The target is a bacterial heat shock protein 15 homolog.

Target sequence: MNATLPDTDRARLDQWLWAARWFKTRALAAEACERGRVHVNDAPAKPAKALRIGDSVDLQIERGRFRVEVLALGTQRKSASLSQALYRETEASRLAREQAAELRRLSPEPEATRHGRPTKQQRRALQRLRDGA

Starting binder: MSRRKRIVRTMLRLFYGGALAAEIFAAVARRFGISEKRAARIYDKYDDIFFGEKYPTYYDALRAIDALEDEEDEDDDQ

Co-folded model of the target and the binder:
């Protein structure tokens, strides 16, 4: 094992993704990279990819698709306000998400309730999953 | 329903709709007449609801929010 790497703040992709609050854990961030759900500068990137300020990161995650520019190389998870300063979403990405959200309002929402309660069917399905049946 | 619960429920809907933290703060600040800094503190307080494994679905997270005490203090910067 070689210890020749720089001792400055390096931003591994998986660590940065976790620090920026894209994933609950670093392990989940690494898994997303391995599964091809994260691209850096339009190429699939491994968890150990060294990020640079100005890199473009494209994320395909359950909450949606996001494209962001790296503004800082923080590797520690801090408050949501500080974490959001690590990146800036592109205008095109933001507009695409707004369009997707509008289409979702015109269609039935999964698990959404108009009066704050799920349907009986939704509740049963969730309970069966929790019970492992 | 307490104002805190209404704020956090709004944050949850925005989160599951794909909104980023900055967008959530701005939208909640505008709707509820609070600062974006205060919205950020509230969001951070309930980080486990948004990112915790215990609340895997929108419904589970919503139930957790509804179980919060109705008369929680405005300022909870612990």
């Amino acid at each position: 094992m070689n210890a020749t790497l720089p001792d400055t703040d390096r931003a591994r992709l998986d660590q940065w993704l976790w620090a920026a609050r894209w994933f609950k854990t670093r392990a989940l961030a690494a898994e997303a990279c391995e599964r091809g759900r994260v691209h850096v500068n339009d190429a699939p990137a491994k968890p150990a990819k060294a990020l640079r300020i100005g890199d473009s990161v494209d994320l395909q995650i359950e909450r949606g698709r996001f494209r962001v520019e790296v503004l800082a190389l923080g590797t520690q998870r801090k408050s949501a306000s500080l974490s959001q300063a690590l990146y800036r979403e592109t205008e095109a990405s933001r507009l695409a998400r707004e369009q997707a959200a509008e289409l979702r309002r015109l269609s039935p929402e999964p698990e959404a309730t108009r009066h704050g309660r799920p349907t009986k069917q939704q509740r049963r399905a969730l309970q069966r999953l929790r019970d492992g049946a | 329903m307490s104002r805190r619960k209404r704020i956090v429920r709004t944050m949850l809907r925005l989160f599951y709709g794909g909104a980023l933290a900055a967008e959530i703060f701005a939208a909640v600040a505008r709707r509820f007449g609070i600062s974006e800094k205060r919205a950020a503190r509230i969001y951070d307080k309930y980080d486990d609801i948004f990112f915790g494994e215990k609340y895997p679905t929108y419904y589970d997270a919503l139930r957790a929010i509804d179980a919060l005490e109705d008369e929680e203090d405005e300022d909870d910067d612990q």

All structures and binding effects described here were computed by a structure prediction model, not measured at the bench.

The first variant combined binder edits Phe15 to Ile, Phe51 to Val and Glu53 to Gly, and was predicted to weaken binding. In the parent (the best design so far), Phe15 in helix 1 lay against the target's Arg63, while the loop residue Phe51 rested on target Arg21 and Lys24, and Glu53 grazed that lysine. The variant could not be placed reliably on the target. Aromatic rings sit well against long basic side chains, so losing both may have mattered, though the edits could not be separated.

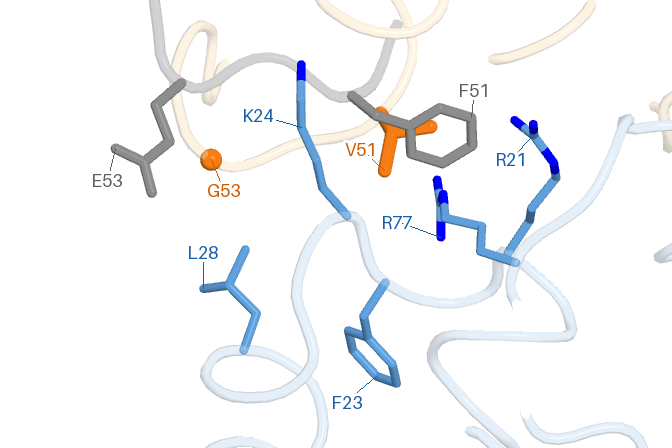
Phe51 to Val and Glu53 to Gly near target Arg21, Phe23, Lys24 and Arg77, with old side chains in gray, new ones in orange and target residues in blue. Each close-up shows one of several predicted models, with close polar atoms joined by dashes; the discussion ignores those that don't recur across predictions.

With Leu20 to Asp, predicted affinity fell sharply. This leucine, in the loop after helix 1, had nestled against the target's Trp22, Phe66 and Glu89, and without it no dependable binding mode emerged. Aspartate probably suited this spot poorly, bringing a negative charge to two aromatic rings and another acid.

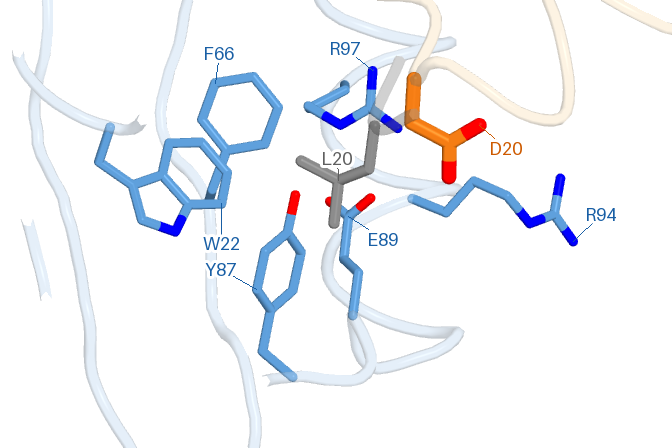
Leu20 to Asp, with target Trp22, Phe66, Tyr87 and Glu89.

Phe15 to Tyr was predicted to strengthen binding. The ring still lay against the target's Arg63 and the residue now hydrogen bonded to it as well. The likely benefit was a polar group added without sacrificing the aromatic surface. This variant became the parent.

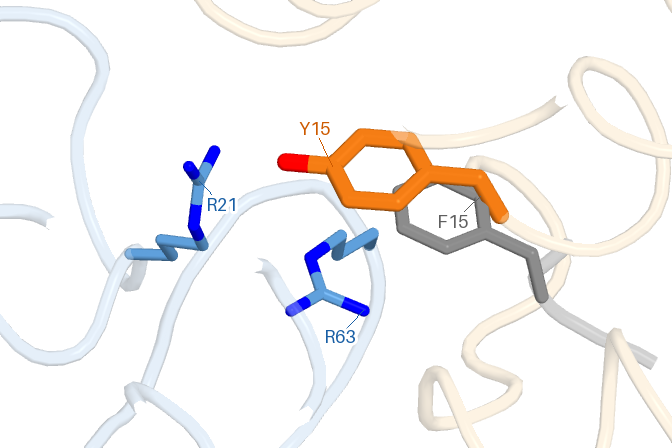
Phe15 to Tyr, with target Arg21 and Arg63.

Together, Tyr15 to Val, Ala21 to Asp and Phe51 to Asn were predicted to destabilize the complex severely. Tyr15 had engaged target Arg63, the backbone of Ala21 in helix 2 had bonded to target Gln84, and Phe51 had touched target Arg21 and made a backbone hydrogen bond to Arg77. The variant's position was uncertain. Removing both rings was again a plausible cause, but the new aspartate could also have contributed.

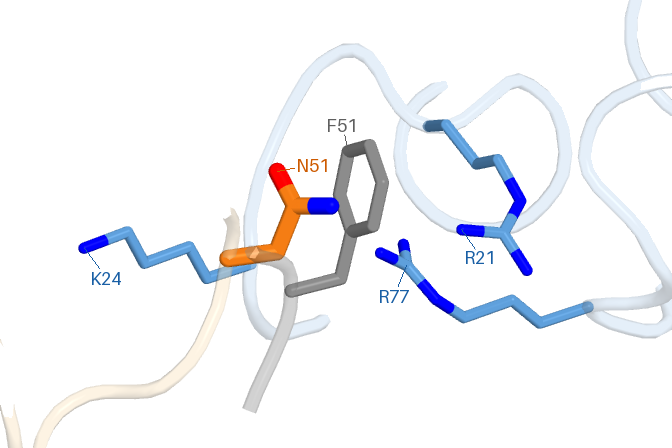
Phe51 to Asn, with target Arg21, Lys24 and Arg77.

Predicted affinity rose with Phe25 to Tyr, in helix 2. The phenylalanine had only brushed the target's Ala80 and Ser81, whereas tyrosine hydrogen bonded to Ser81. Its hydroxyl apparently turned a marginal contact into a useful one, and the edit was carried forward.

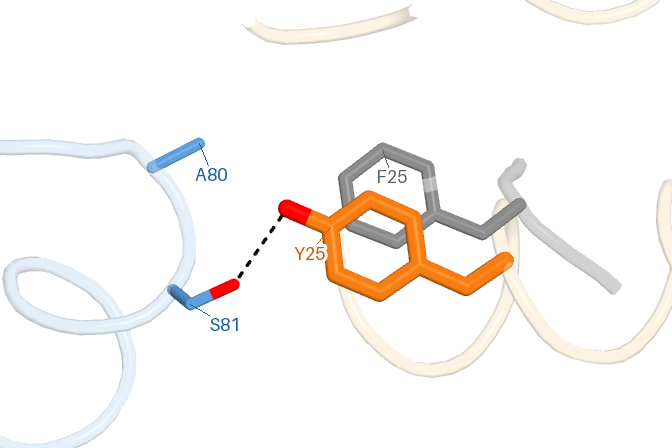
Phe25 to Tyr, with target Ala80 and Ser81.

Gly52 to Thr left predicted affinity about the same. A glancing contact between this loop position and the target's Lys24 became a backbone hydrogen bond, and binder Tyr15 regained a bond to target Arg63 that had lapsed in the parent. These gains brought no clear advantage, so the parent stayed.

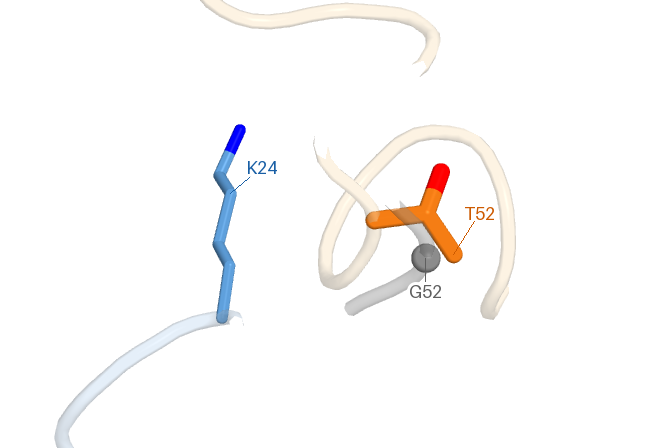
Gly52 to Thr, with target Lys24.

A variant carrying Tyr15 to Glu, Glu23 to Tyr and Glu53 to Lys was predicted to weaken binding greatly. In the parent, Tyr15 lay on target Arg63 and Glu53 on target Thr25. Glu23 in helix 2 formed a salt bridge with target Arg97, despite the nearby acids Glu89 and Glu98. No trustworthy arrangement was found for the variant. Losing the ring, losing the salt bridge or adding lysine near a basic surface could each have been responsible.

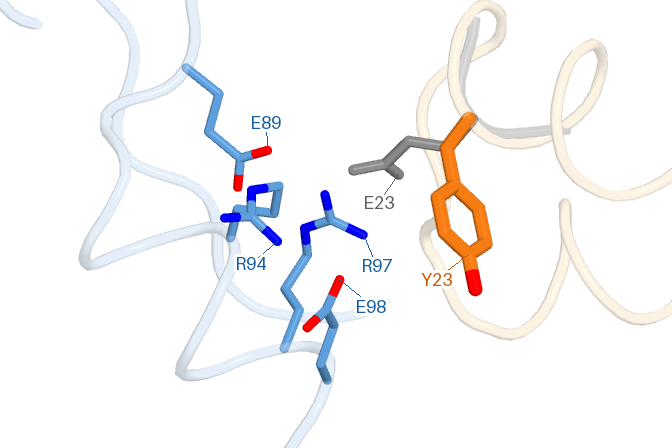
Glu23 to Tyr, overlaid on the parent's pose, with target Glu89, Arg94, Arg97 and Glu98.

For Ala40 to Lys, in helix 3, the prediction was a large fall in affinity. Alanine had hardly reached the target's Ser81. Lysine pressed against it and hydrogen bonded to it, but binder Tyr25 lost its own bond to that serine. The long side chain seems to have displaced a more valuable partner.

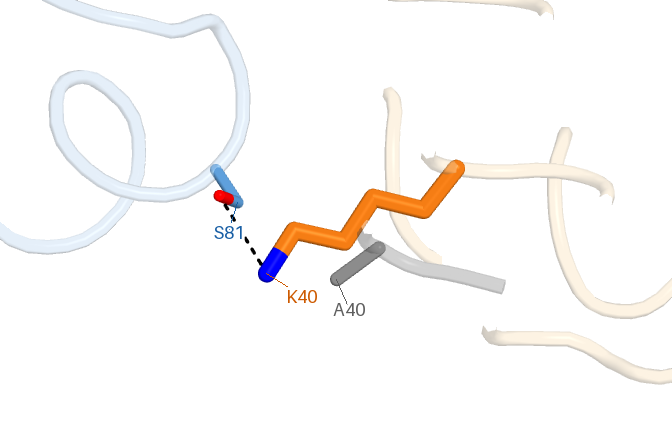
Ala40 to Lys, with target Ser81.

Glu53 to Thr made no appreciable difference to predicted binding. Glutamate had rested on the target's Thr25, and the shorter threonine only skimmed Lys24 and Thr25. Neither the charge nor that close contact appeared essential, and the parent was retained.

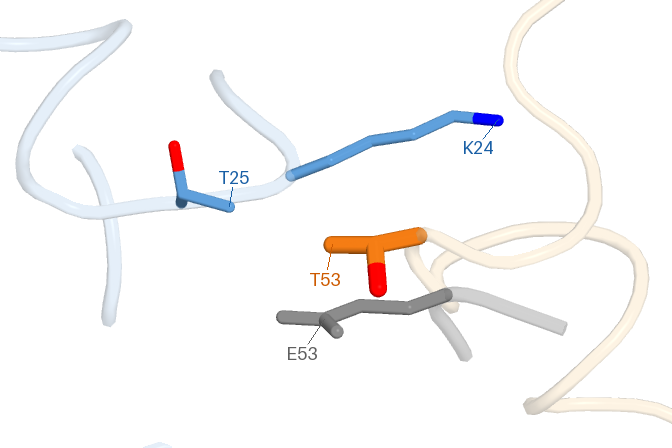
Glu53 to Thr, with target Lys24 and Thr25.

Gly52 to Asn was predicted to destabilize the complex substantially. Like glycine, asparagine made only faint contact with the target's Lys24, but the binder shifted and its Tyr16 gained a hydrogen bond to that lysine. The contacts did not explain the loss. Nor did a strict need for glycine, since threonine had been tolerated.

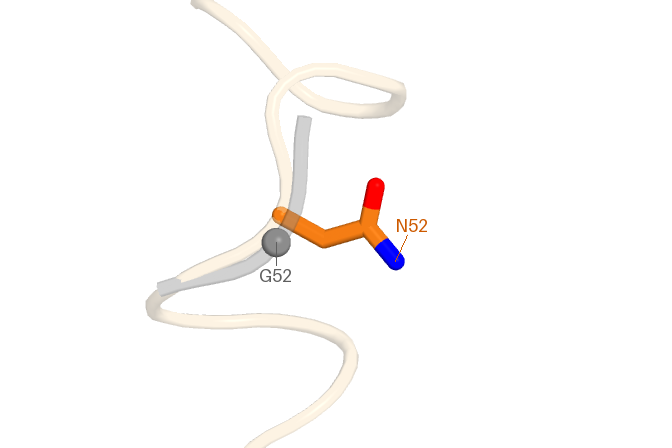
Gly52 to Asn, with the old binder overlaid on the new pose.

Predicted affinity fell with Val8 to Tyr, in helix 1. Neither residue had a lasting contact with the target, yet binder Tyr15 lost its backbone hydrogen bond to target Arg63. Any effect was presumably indirect, perhaps through the way the helix sat within the binder.

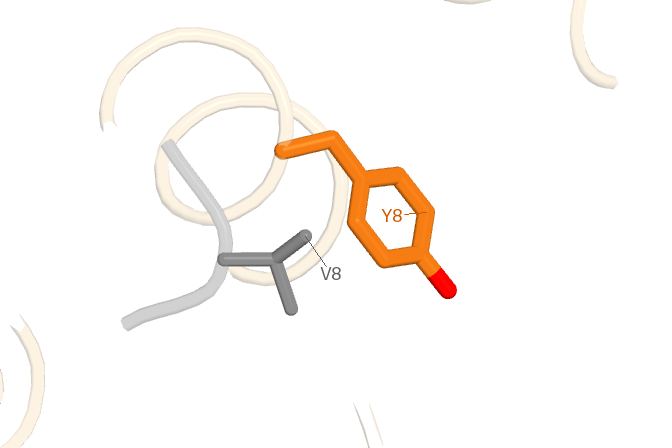
Val8 to Tyr, with no target residue close enough to be drawn.

Val8 to Tyr, Ala21 to Pro and Gly52 to Thr in combination were predicted to stabilize the complex. Tyr8 remained off the interface and Thr52 just grazed target Lys24. Ala21 had touched target Ala80 and bonded to Gln84 through its backbone, whereas proline lay against Gln84 without that bond. The binder shifted, gaining hydrogen bonds from its Tyr15 to Arg63, Tyr25 to Gln84 and Asp44 to the backbone of Ser81, while its Phe50 lost a backbone bond to Lys24.

Proline often suits the start of a helix and may have steadied helix 2. Neither companion edit had helped alone, but proline was never tried alone, so the gain could be credited only to the combination. All three edits passed into the new parent.

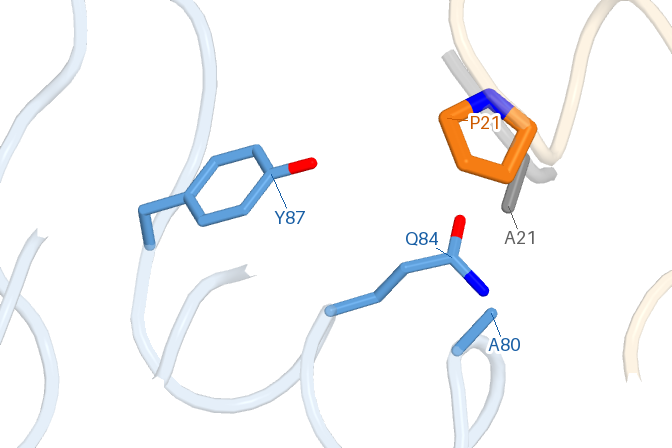
Ala21 to Pro, with target Ala80, Gln84 and Tyr87.

Leu20 to Glu, Pro56 to Asp and Asp76 to Glu together lowered predicted affinity steeply. Leu20 had fitted against target Trp22, Phe66, Glu89 and Arg97, and the loop residue Pro56 had made a backbone bond to target Lys24. Asp76, near the binder's end, had no consistent contact. The variant lacked a credible binding mode. Given the earlier aspartate result, an acid at position 20 was the leading suspect, though it was not isolated here.

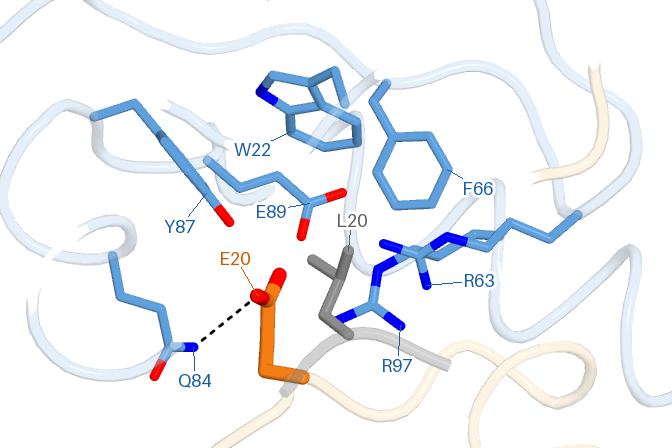
Leu20 to Glu, with target Trp22, Phe66, Glu89 and Arg97.

Predicted binding was essentially unchanged by Gly17 to Gln, at the end of helix 1. Both residues made only passing contact with the target's Arg63, suggesting room for a side chain but little for it to grip. The parent kept its glycine.

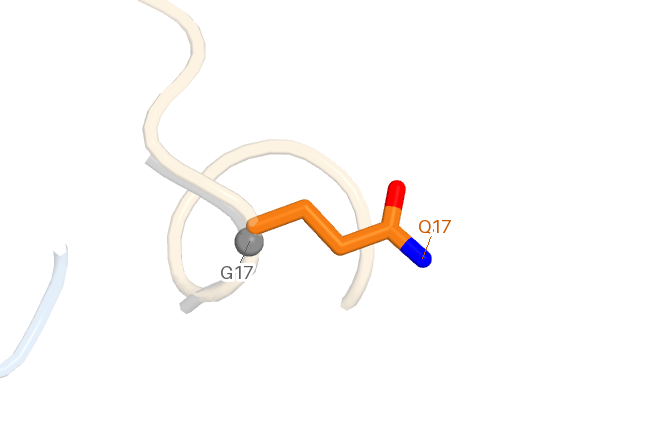
Gly17 to Gln, with no target residue close enough to be drawn.

Ala22 to Leu, in helix 2, was predicted to weaken binding. Leucine preserved the backbone bond to the target's Gln84 and added side-chain contact with it, but the binder moved. Its Pro21 reached target Ala80 and its Tyr25 bonded to the backbone of target Ser81, while Tyr25 lost its bond to Gln84 and binder Asp44 lost its bonds to Ser81. The extra bulk probably disturbed a better polar network.

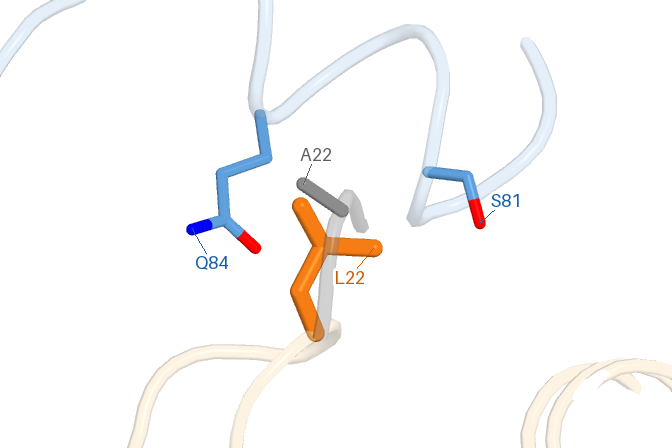
Ala22 to Leu, with target Ser81 and Gln84.

A large drop in predicted affinity followed Tyr43 to Val, in helix 3. Tyrosine had covered the target's Ala80, whereas valine made no sustained contact. Binder Tyr25 settled against target Ser81 and bonded to its backbone but let go of Gln84, and the backbone bonds from binder Tyr15 to Arg63 and Pro56 to Lys24 disappeared. The large ring may have helped to seat the whole binder.

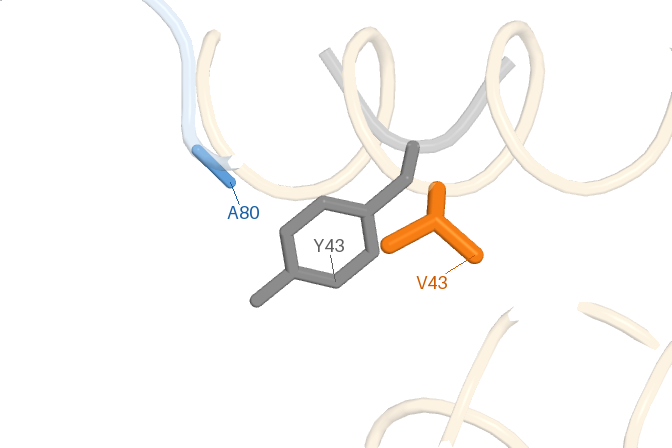
Tyr43 to Val, with target Ala80.

Combining Ala19 to Arg, Leu20 to Phe and Glu23 to Pro was predicted to destabilize the complex markedly. The parent had used the backbone of loop residue Ala19 to bond to target Arg63, Leu20 to fill the patch around target Trp22 and Phe66, and Glu23 to pair with target Arg97. The variant's placement was unreliable. Arginine could have repelled Arg63, phenylalanine could have crowded the patch, and proline removed the salt bridge, so no single cause could be assigned.

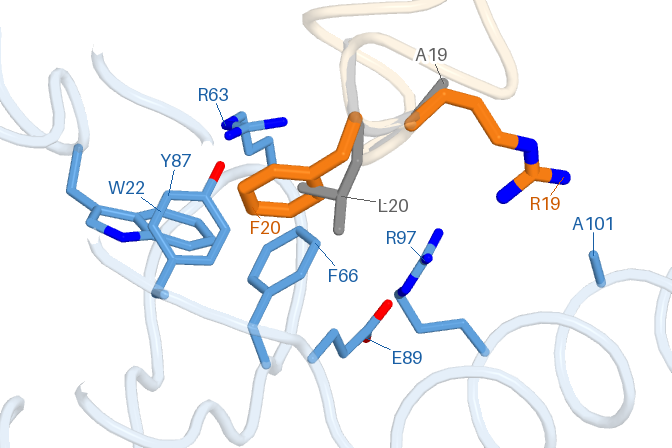
Leu20 to Phe and Ala19 to Arg, overlaid on the parent's pose, with target Trp22, Arg63, Phe66, Glu89 and Arg97.

The best design overall carried Val8 to Tyr, Phe15 to Tyr, Ala21 to Pro, Phe25 to Tyr and Gly52 to Thr. It was predicted to bind far more strongly than the starting binder, with a confidently modelled interface.

Final binder: MSRRKRIYRTMLRLYYGGALPAEIYAAVARRFGISEKRAARIYDKYDDIFFTEKYPTYYDALRAIDALEDEEDEDDDQ

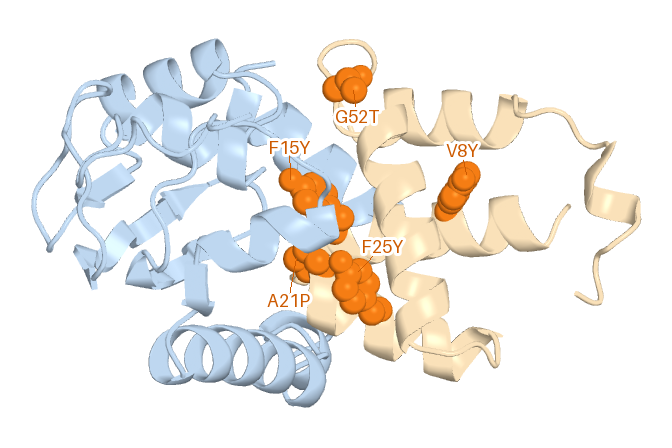
The whole final complex, with the target in pale blue, the binder in pale orange and side chains that differ from the start as orange spheres.

For this target, the predictions favored leucine at binder position 20 against the Trp22 and Phe66 patch, a large ring at 43 over Ala80, and tyrosines at 15 and 25 to hydrogen bond with Arg63 and with Ser81 and Gln84. The best model also placed binder Phe51 along the target's Arg21 to Lys24 loop, with binder acids pairing Glu23 with Arg97, Asp47 and Asp48 with Arg21, and Asp44 with Ser81, although none of these was tested singly. Backbone bonds to the target's Lys24, Arg63, Gln84 and Arg97 held the binder's loops and helices alongside it.

Small side chains were favored at binder positions 22 and 40, where bulkier ones added contacts at the expense of existing hydrogen bonds. Positions 17 and 53 tolerated the single edits tried, while Tyr8, Pro21 and Thr52 were favored only as a set. The predictions argued against an acid at 20, valine at 43, asparagine at 52, and stripping the rings from 15 and 51 together.